# Substitutions in a nanobody against a DUF488 domain-containing protein

Target, a DUF488 domain-containing protein: MRIKRVYEDPAKADGHRILVDRIWPRGLTKADAAVDEWLKDVGPSTELRRWFGHDPARFGEFARRYRAELDGSDAFARLRAVRDEHRVVTLVYSARDTEHNQAVVLRDLLG

Starting nanobody, numbered sequentially: QVQLQESGGGLVQAGGSLRLSCAASGNISSINAMGWYRQAPGKEREFVAAIMRYGNTSYADSVKGRFTISRDNAKNTVYLQMNSLKPEDTAVYYCASFITNYWGQGTQVTVSS

A model of the two together, with the target as the first chain:
Amino acid sequence: MRIKRVYEDPAKADGHRILVDRIWPRGLTKADAAVDEWLKDVGPSTELRRWFGHDPARFGEFARRYRAELDGSDAFARLRAVRDEHRVVTLVYSARDTEHNQAVVLRDLLG
Amino acid sequence: QVQLQESGGGLVQAGGSLRLSCAASGNISSINAMGWYRQAPGKEREFVAAIMRYGNTSYADSVKGRFTISRDNAKNTVYLQMNSLKPEDTAVYYCASFITNYWGQGTQVTVSS
């Protein structure tokens, strides 16, 4: 499983492209984003996002709490099913910090 | 089930160093993110450092630049190198696995002035 910023150019090597942001990325049309599926409900809750505030020092605890939100969720079950249906899946995200975001956590969980 | 065992704690003078280890055993094929938390007497448990399966790291502001988390996947072990230790680093240090929300028993670190 791969992760990539949604603002980078789409590539054939991306395979099945899944957007994992809760809010549609600013400044992109559906055509430009070239996503195959938007799983907005897999994104972290509003409360968790606000608490995290993109603070790298909070990322470890964010990852732990986000995993707890995903456990038993229908959205995460859908993401697992899509992973199993495709040879290559790329999770796309809009966050500027490429090291500390929800896609990093999802890749860590799904492999 | 994953079992976590910490080691490497002890007494050290301020400015000194310690290396903590956390060995994971059991259903280790499901291990991904691991991390360290600490709890000083009378305080709440606080985050120290985490390392993801693919090597991404995160540090609390209070330890950034002094502590380094690393992992040896062949040994299923996570390390916390603690340099430039201060009395306020005194705490019981706990290893955690994020998949199982499982915690070790803790190892005491005491930094004397």
């Amino acid at each position: 499983m791969r992760i990539k910023r949604v603002y980078e150019d789409p590539a054939k090597a991306d395979g099945h492209r899944i957007l994992v942001d809760r809010i549609w990325p600013r400044g992109l049309t559906k055509a430009d984003a070239a996503v195959d599926e938007w799983l907005k409900d897999v994104g972290p809750s509003t409360e968790l996002r606000r608490w995290f505030g993109h603070d790298p020092a909070r990322f470890g605890e964010f990852a732990r709490r986000y995993r707890a939100e995903l456990d038993g969720s229908d959205a995460f079950a859908r993401l697992r099913a899509v992973r199993d249906e495709h040879r290559v899946v790329t999770l796309v995200y809009s966050a500027r910090d490429t090291e500390h975001n929800q896609a990093v956590v999802l890749r860590d969980l799904l492999g | 089930q994953v079992q976590l065992q910490e080691s490497g704690g002890g007494l050290v003078q301020a400015g000194g160093s310690l290396r903590l280890s956390c060995a994971a055993s059991g259903n280790i094929s499901s291990i991904n993110a691991m991390g360290w938390y600490r709890q000083a007497p009378g305080k709440e448990r606080e985050f120290v450092a985490a390392i993801m399966r693919y090597g991404n790291t995160s540090y609390a502001d209070s330890v950034k630049g002094r502590f380094t988390i690393s992992r040896d996947n062949a040994k299923n072990t996570v390390y916390l190198q603690m340099n430039s230790l201060k009395p306020e680093d005194t705490a019981v240090y706990y290893c955690a696995s994020f998949i199982t929300n499982y915690w070790g028993q803790g190892t005491q670190v005491t930094v004397s002035s």

All structures and binding effects described here were predicted by computation, not measured.

1. Glycine in place of Ser58 in the nanobody's CDR2 was predicted to be strongly deleterious. The serine had hydrogen-bonded to the backbone of target Pro56 and Gly60 and rested against Phe59. Glycine has no side chain to do either, which may explain why the variant could not be placed reliably. The starting design remained the incumbent.

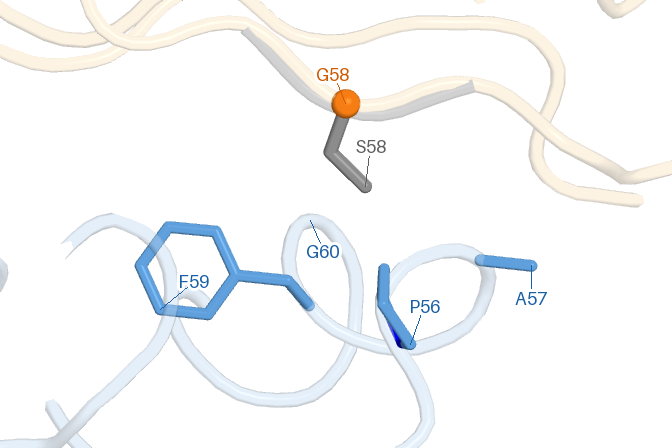
Glycine in place of Ser58, overlaid on the earlier pose near target Pro56, Phe59 and Gly60 (old side chains gray, new orange, target blue). The close-ups each come from a single predicted structure, whose polar contacts are dashed; only those that persist from model to model count as bonds in the text.

2. Threonine in place of Asn56 raised predicted affinity and was carried forward. Asparagine had hydrogen-bonded to the side chain and backbone of target Glu99 and touched Val104, whereas threonine packed against target Phe59 and Glu99. Nonpolar contact with the aromatic ring was apparently worth more than the lost interactions.

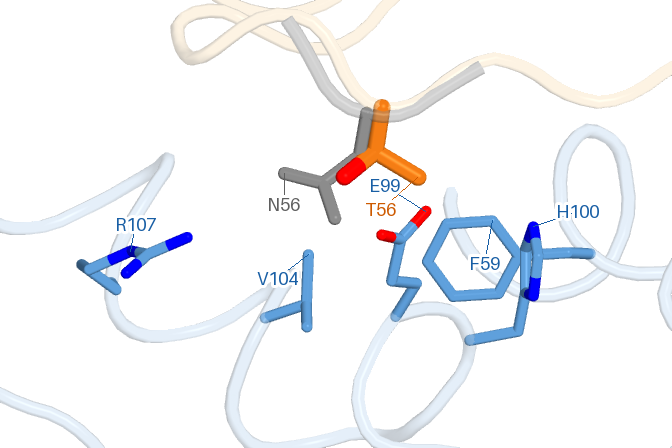
Threonine in place of Asn56, near target Phe59, Glu99 and Val104.

3. With aspartate in place of Thr56 and tryptophan in place of Ser58, computed binding went down sharply. Both original residues had lain against target Phe59, and no dependable pose remained. Repulsion from target Glu99 or crowding by the indole could have been responsible, but the two were not separated.

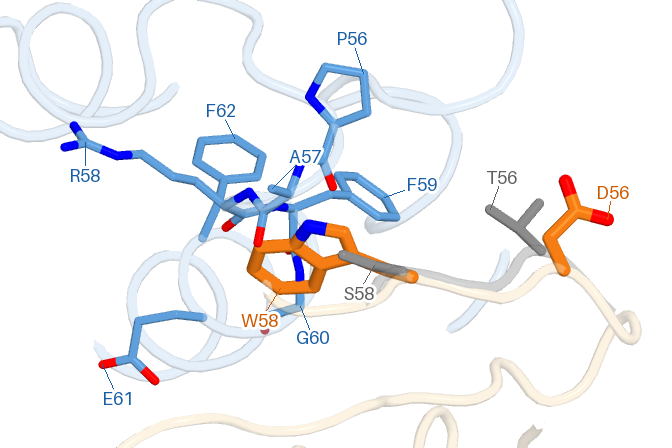
Aspartate in place of Thr56 and tryptophan in place of Ser58, overlaid on the earlier pose along target Pro56 to Phe62.

4. Arginine in place of Ala50 was predicted to destabilize the complex severely. Alanine had just grazed target Gly60, and the variant had no convincing binding mode. There was probably little room for a long, charged side chain against this helix.

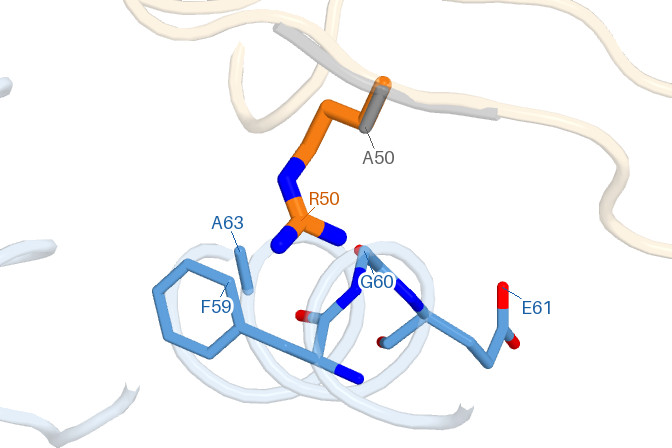
Arginine in place of Ala50, overlaid on the earlier pose near target Gly60 and Glu61.

5. A variant with valine in place of Ala33 and threonine in place of Tyr59 was predicted to bind far worse. The backbone of Ala33, in CDR1, had hydrogen-bonded to target Asp108, while Tyr59 had only brushed target Ala57. The new pose was uncertain, and neither substitution could be blamed alone.

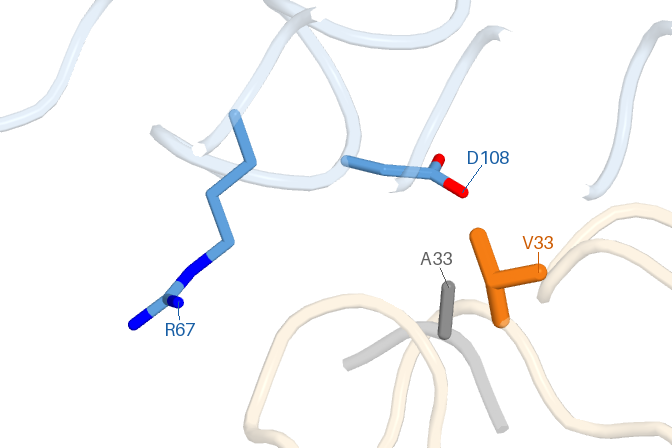
Valine in place of Ala33, near target Arg67 and Asp108.

6. Predicted affinity fell steeply with phenylalanine in place of Ala33. The variant could not be positioned with confidence. Because alanine had bonded to target Asp108 through its backbone, a larger side chain may have obstructed that close approach.

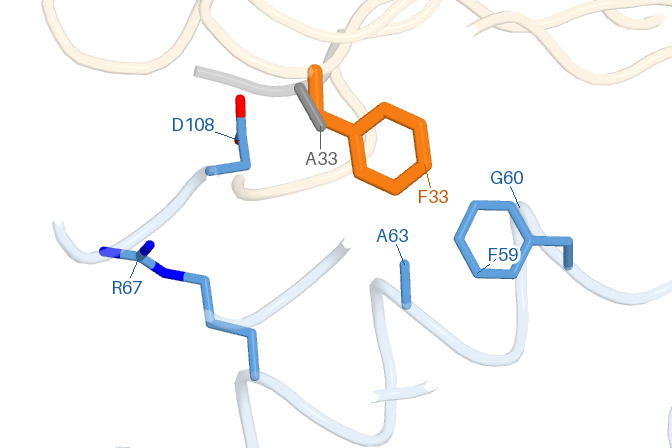
Phenylalanine in place of Ala33, near target Ala63, Arg67 and Asp108.

7. Leucine in place of Ala33, together with arginine in place of Tyr54, was predicted to be highly deleterious. Tyr54 had rested on target Arg107 and Asp108, and the variant lacked a reliable pose. Bulk at position 33 was again a possible cause, as was a positive charge beside target Arg107.

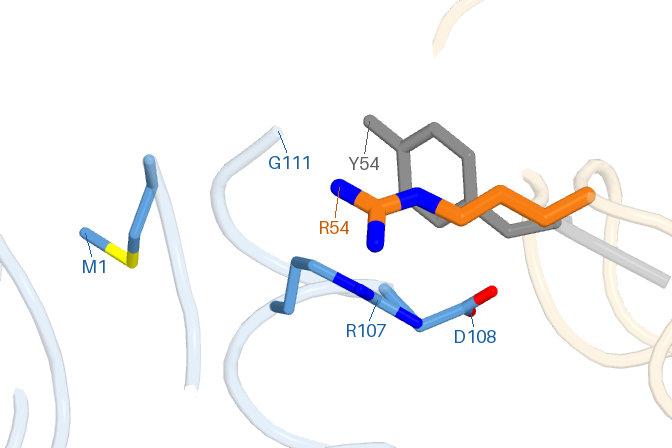
Arginine in place of Tyr54, overlaid on the earlier pose near target Arg107 and Asp108.

8. Arginine in place of Met52 sent computed binding far down. Methionine had occupied a largely nonpolar patch formed by target Phe59, Ala63 and Val105, and also touched Asp108. No credible pose was found with arginine, suggesting that the nearby acid could not offset the cost of burying a charge.

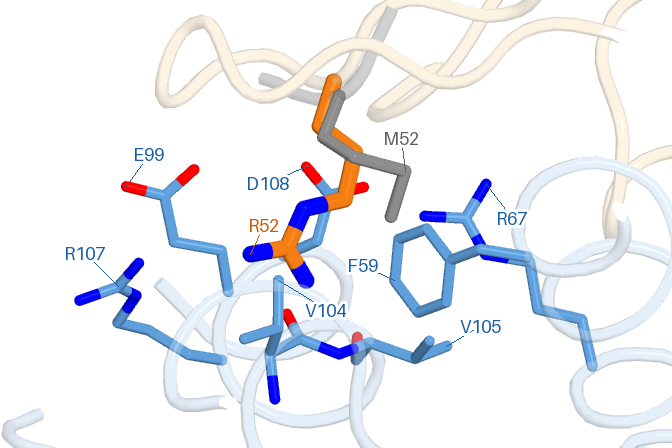
Arginine in place of Met52, overlaid on the earlier pose near target Phe59, Val105 and Asp108.

9. Leucine in place of Asn32 and asparagine in place of Ser58 were jointly predicted to destabilize the complex greatly. Both original residues had hydrogen-bonded to the target backbone, Asn32 at Asp108 and Ser58 at Pro56 and Gly60. A leucine side chain cannot make such a bond, but with two changes and no trustworthy pose, the cause stayed unresolved.

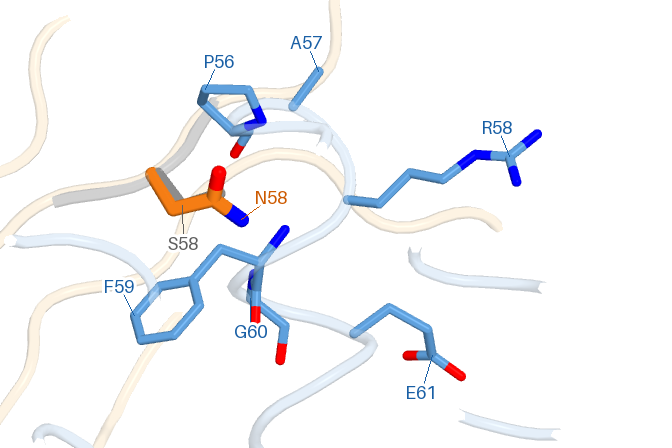
Asparagine in place of Ser58, overlaid on the earlier pose near target Pro56 and Gly60.

10. Tyrosine in place of Ile99, in CDR3, was predicted to be strongly beneficial, and the variant became the incumbent. Isoleucine had scarcely reached target Arg67 and Leu109. Tyrosine packed against both, as well as Ala63, Val105 and Asp108, and hydrogen-bonded to Asp108. Spanning these two helices seemed to outweigh the losses elsewhere: Asn32 packing and the Ala33 backbone bond with target Asp108, and Met52 packing with target Ala63.

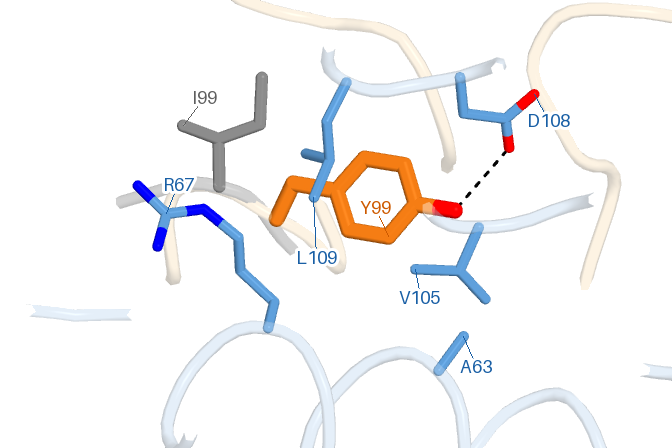
Tyrosine in place of Ile99, near target Ala63, Arg67, Val105, Asp108 and Leu109.

11. With serine in place of Thr56, the nanobody was predicted to bind much worse. Packing against target Phe59 and Glu99 gave way to marginal contact with Glu99 and Val104. Serine keeps threonine's hydroxyl but lacks its methyl group, which pointed to the methyl as the useful feature.

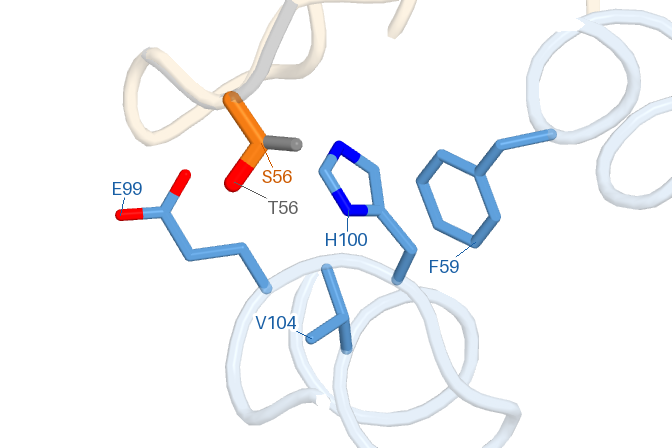
Serine in place of Thr56, near target Phe59, Glu99 and Val104.

12. Glutamate in place of Arg53 lowered predicted affinity. Arginine had hydrogen-bonded to target Asp108, with the backbone of each residue taking part. Glutamate still lay against Asp108 but lost those bonds and brought two negative charges together, a likely source of repulsion.

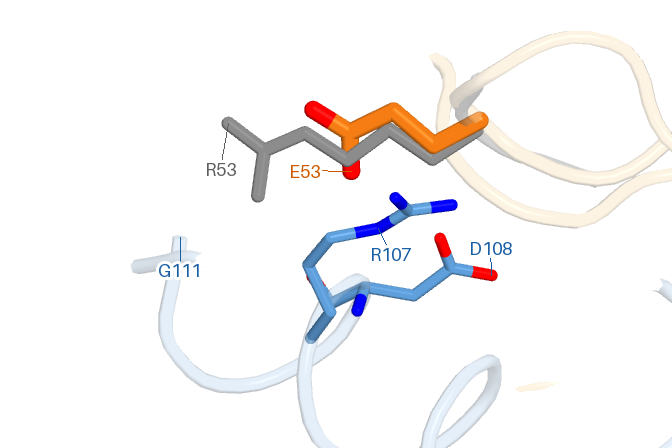
Glutamate in place of Arg53, near target Arg107 and Asp108.

13. Computed binding went down with glycine in place of Tyr54. The ring's contact with target Arg107 disappeared, while the glycine backbone hydrogen-bonded to target Asp108 and nanobody Met52 gained contact with that same residue. These gains apparently did not repay the lost packing or the added loop flexibility.

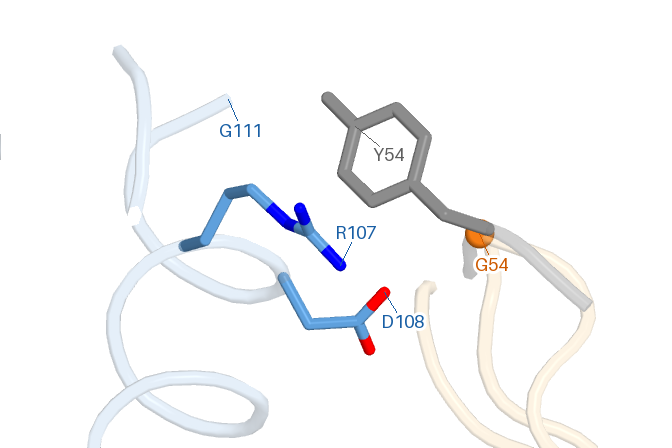
Glycine in place of Tyr54, near target Arg107 and Asp108.

14. Combining leucine in place of Tyr54 with histidine in place of Tyr99 was predicted to be deleterious. Leucine kept the contact with target Arg107 and added a backbone bond to Asp108, but histidine made no lasting contact with the target. Elsewhere, Tyr37 and Phe47 gained packing against target Glu61, as did Met52 against Ala63, while Thr56 lost its packing against target Glu99. Removal of Tyr99 was the likelier cause, although it was not tested alone.

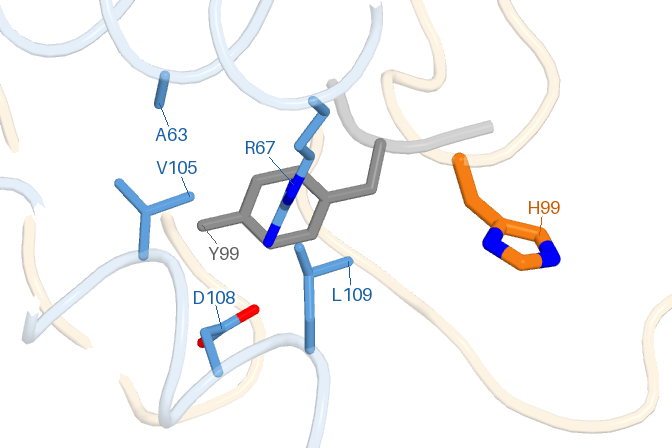
Histidine in place of Tyr99, near target Arg67, Val105 and Asp108.

15. Phenylalanine in place of Met52 and leucine in place of Phe98 were together predicted to stabilize the complex greatly, and both entered the incumbent. Methionine had by then packed only against target Phe59, whereas phenylalanine also reached Ala63 and Asp108. Leucine merely skimmed target Gly60 and Arg64, where Phe98 had packed, and Thr56 gained a hydrogen bond to target Glu99. Better filling at position 52 was a plausible explanation, but the gain could be assigned only to the pair.

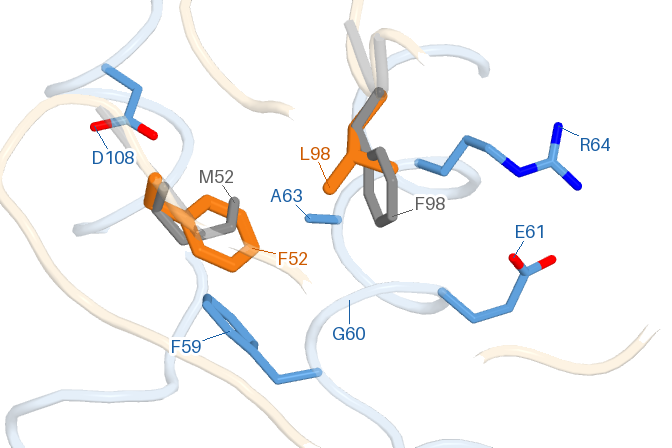
Phenylalanine in place of Met52 and leucine in place of Phe98, near target Phe59, Gly60, Ala63, Arg64 and Asp108.

16. Predicted affinity fell with histidine in place of Ala50. Histidine pressed more fully against target Gly60, and nanobody Tyr54, Thr56 and Leu98 picked up contacts. However, Tyr37 lost its hydrogen bond to target Glu61, Phe47 its packing against Gly60, and Ser58 its bond to the Pro56 backbone. The larger residue seemed to displace its neighbors, consistent with the crowding inferred in step 4.

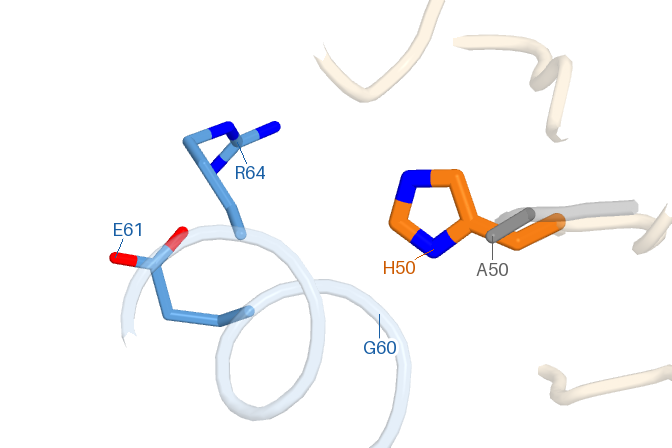
Histidine in place of Ala50, near target Gly60, Glu61 and Arg64.

17. Tyrosine in place of Leu98 was predicted to be severely deleterious. Light contact with target Gly60 and Arg64 was replaced by packing against Gly60. The contacts did not explain so large a loss.

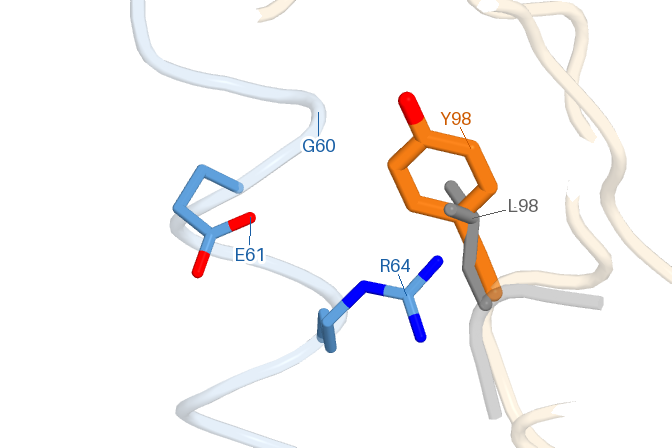
Tyrosine in place of Leu98, near target Gly60 and Arg64.

18. Asparagine in place of Ser58, this time alone, drove computed binding sharply down. Asparagine kept serine's bonds to the backbone of target Pro56 and Gly60 and its contact with Phe59. Yet Arg53 lost its backbone bond to target Asp108, and Thr56 lost both its packing against target Phe59 and its bond to Glu99. Accommodating the longer side chain may have shifted CDR2.

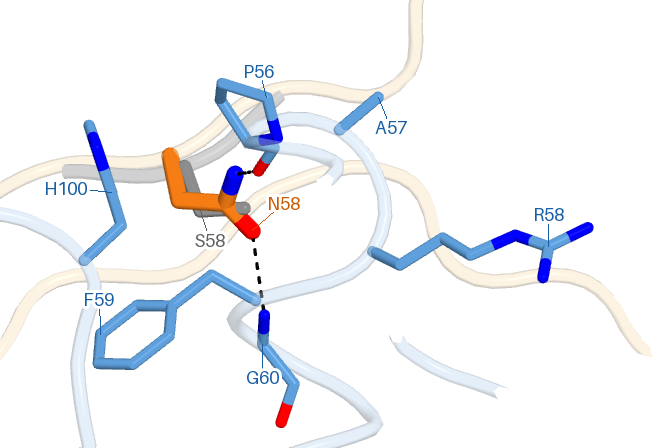
Asparagine in place of Ser58, near target Pro56, Phe59 and Gly60.

The best design was the incumbent from step 15, carrying Phe52, Thr56, Leu98 and Tyr99. It was predicted to bind far better than the starting nanobody, with a confidently modeled interface.

Final nanobody: QVQLQESGGGLVQAGGSLRLSCAASGNISSINAMGWYRQAPGKEREFVAAIFRYGTTSYADSVKGRFTISRDNAKNTVYLQMNSLKPEDTAVYYCASLYTNYWGQGTQVTVSS

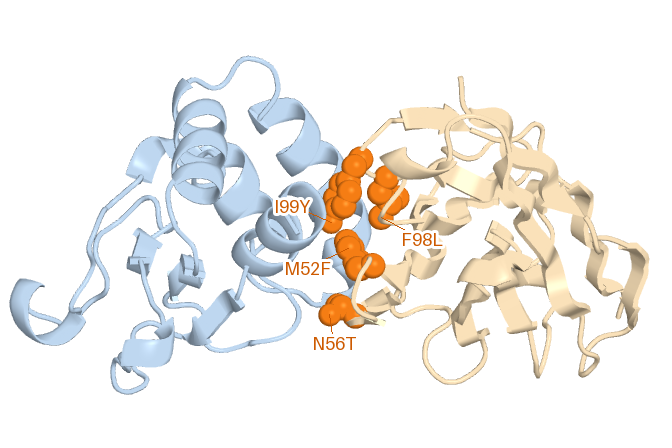
The final complex, with the target pale blue, the nanobody pale orange and the substituted side chains as orange spheres.

Overall, the predictions favored a binder that covered the helical surface around target Phe59, Ala63, Val105 and Asp108 with aromatic rings: tyrosine at nanobody position 99 and phenylalanine at 52, the latter tested only with leucine at 98. Around these, they favored threonine at 56 for packing, serine at 58 for compact hydrogen bonding to the target backbone, arginine at 53 beside target Asp108, and tyrosine at 54 against target Arg107. Framework Tyr37 and Phe47, never varied, supplied contacts around target Gly60, Glu61 and Arg64. The predictions disfavored enlarging nanobody Ala33 or Ala50, replacing Ser58, trimming Tyr54 to glycine or Thr56 to serine, and introducing arginine at 52, glutamate at 53 or tyrosine at 98.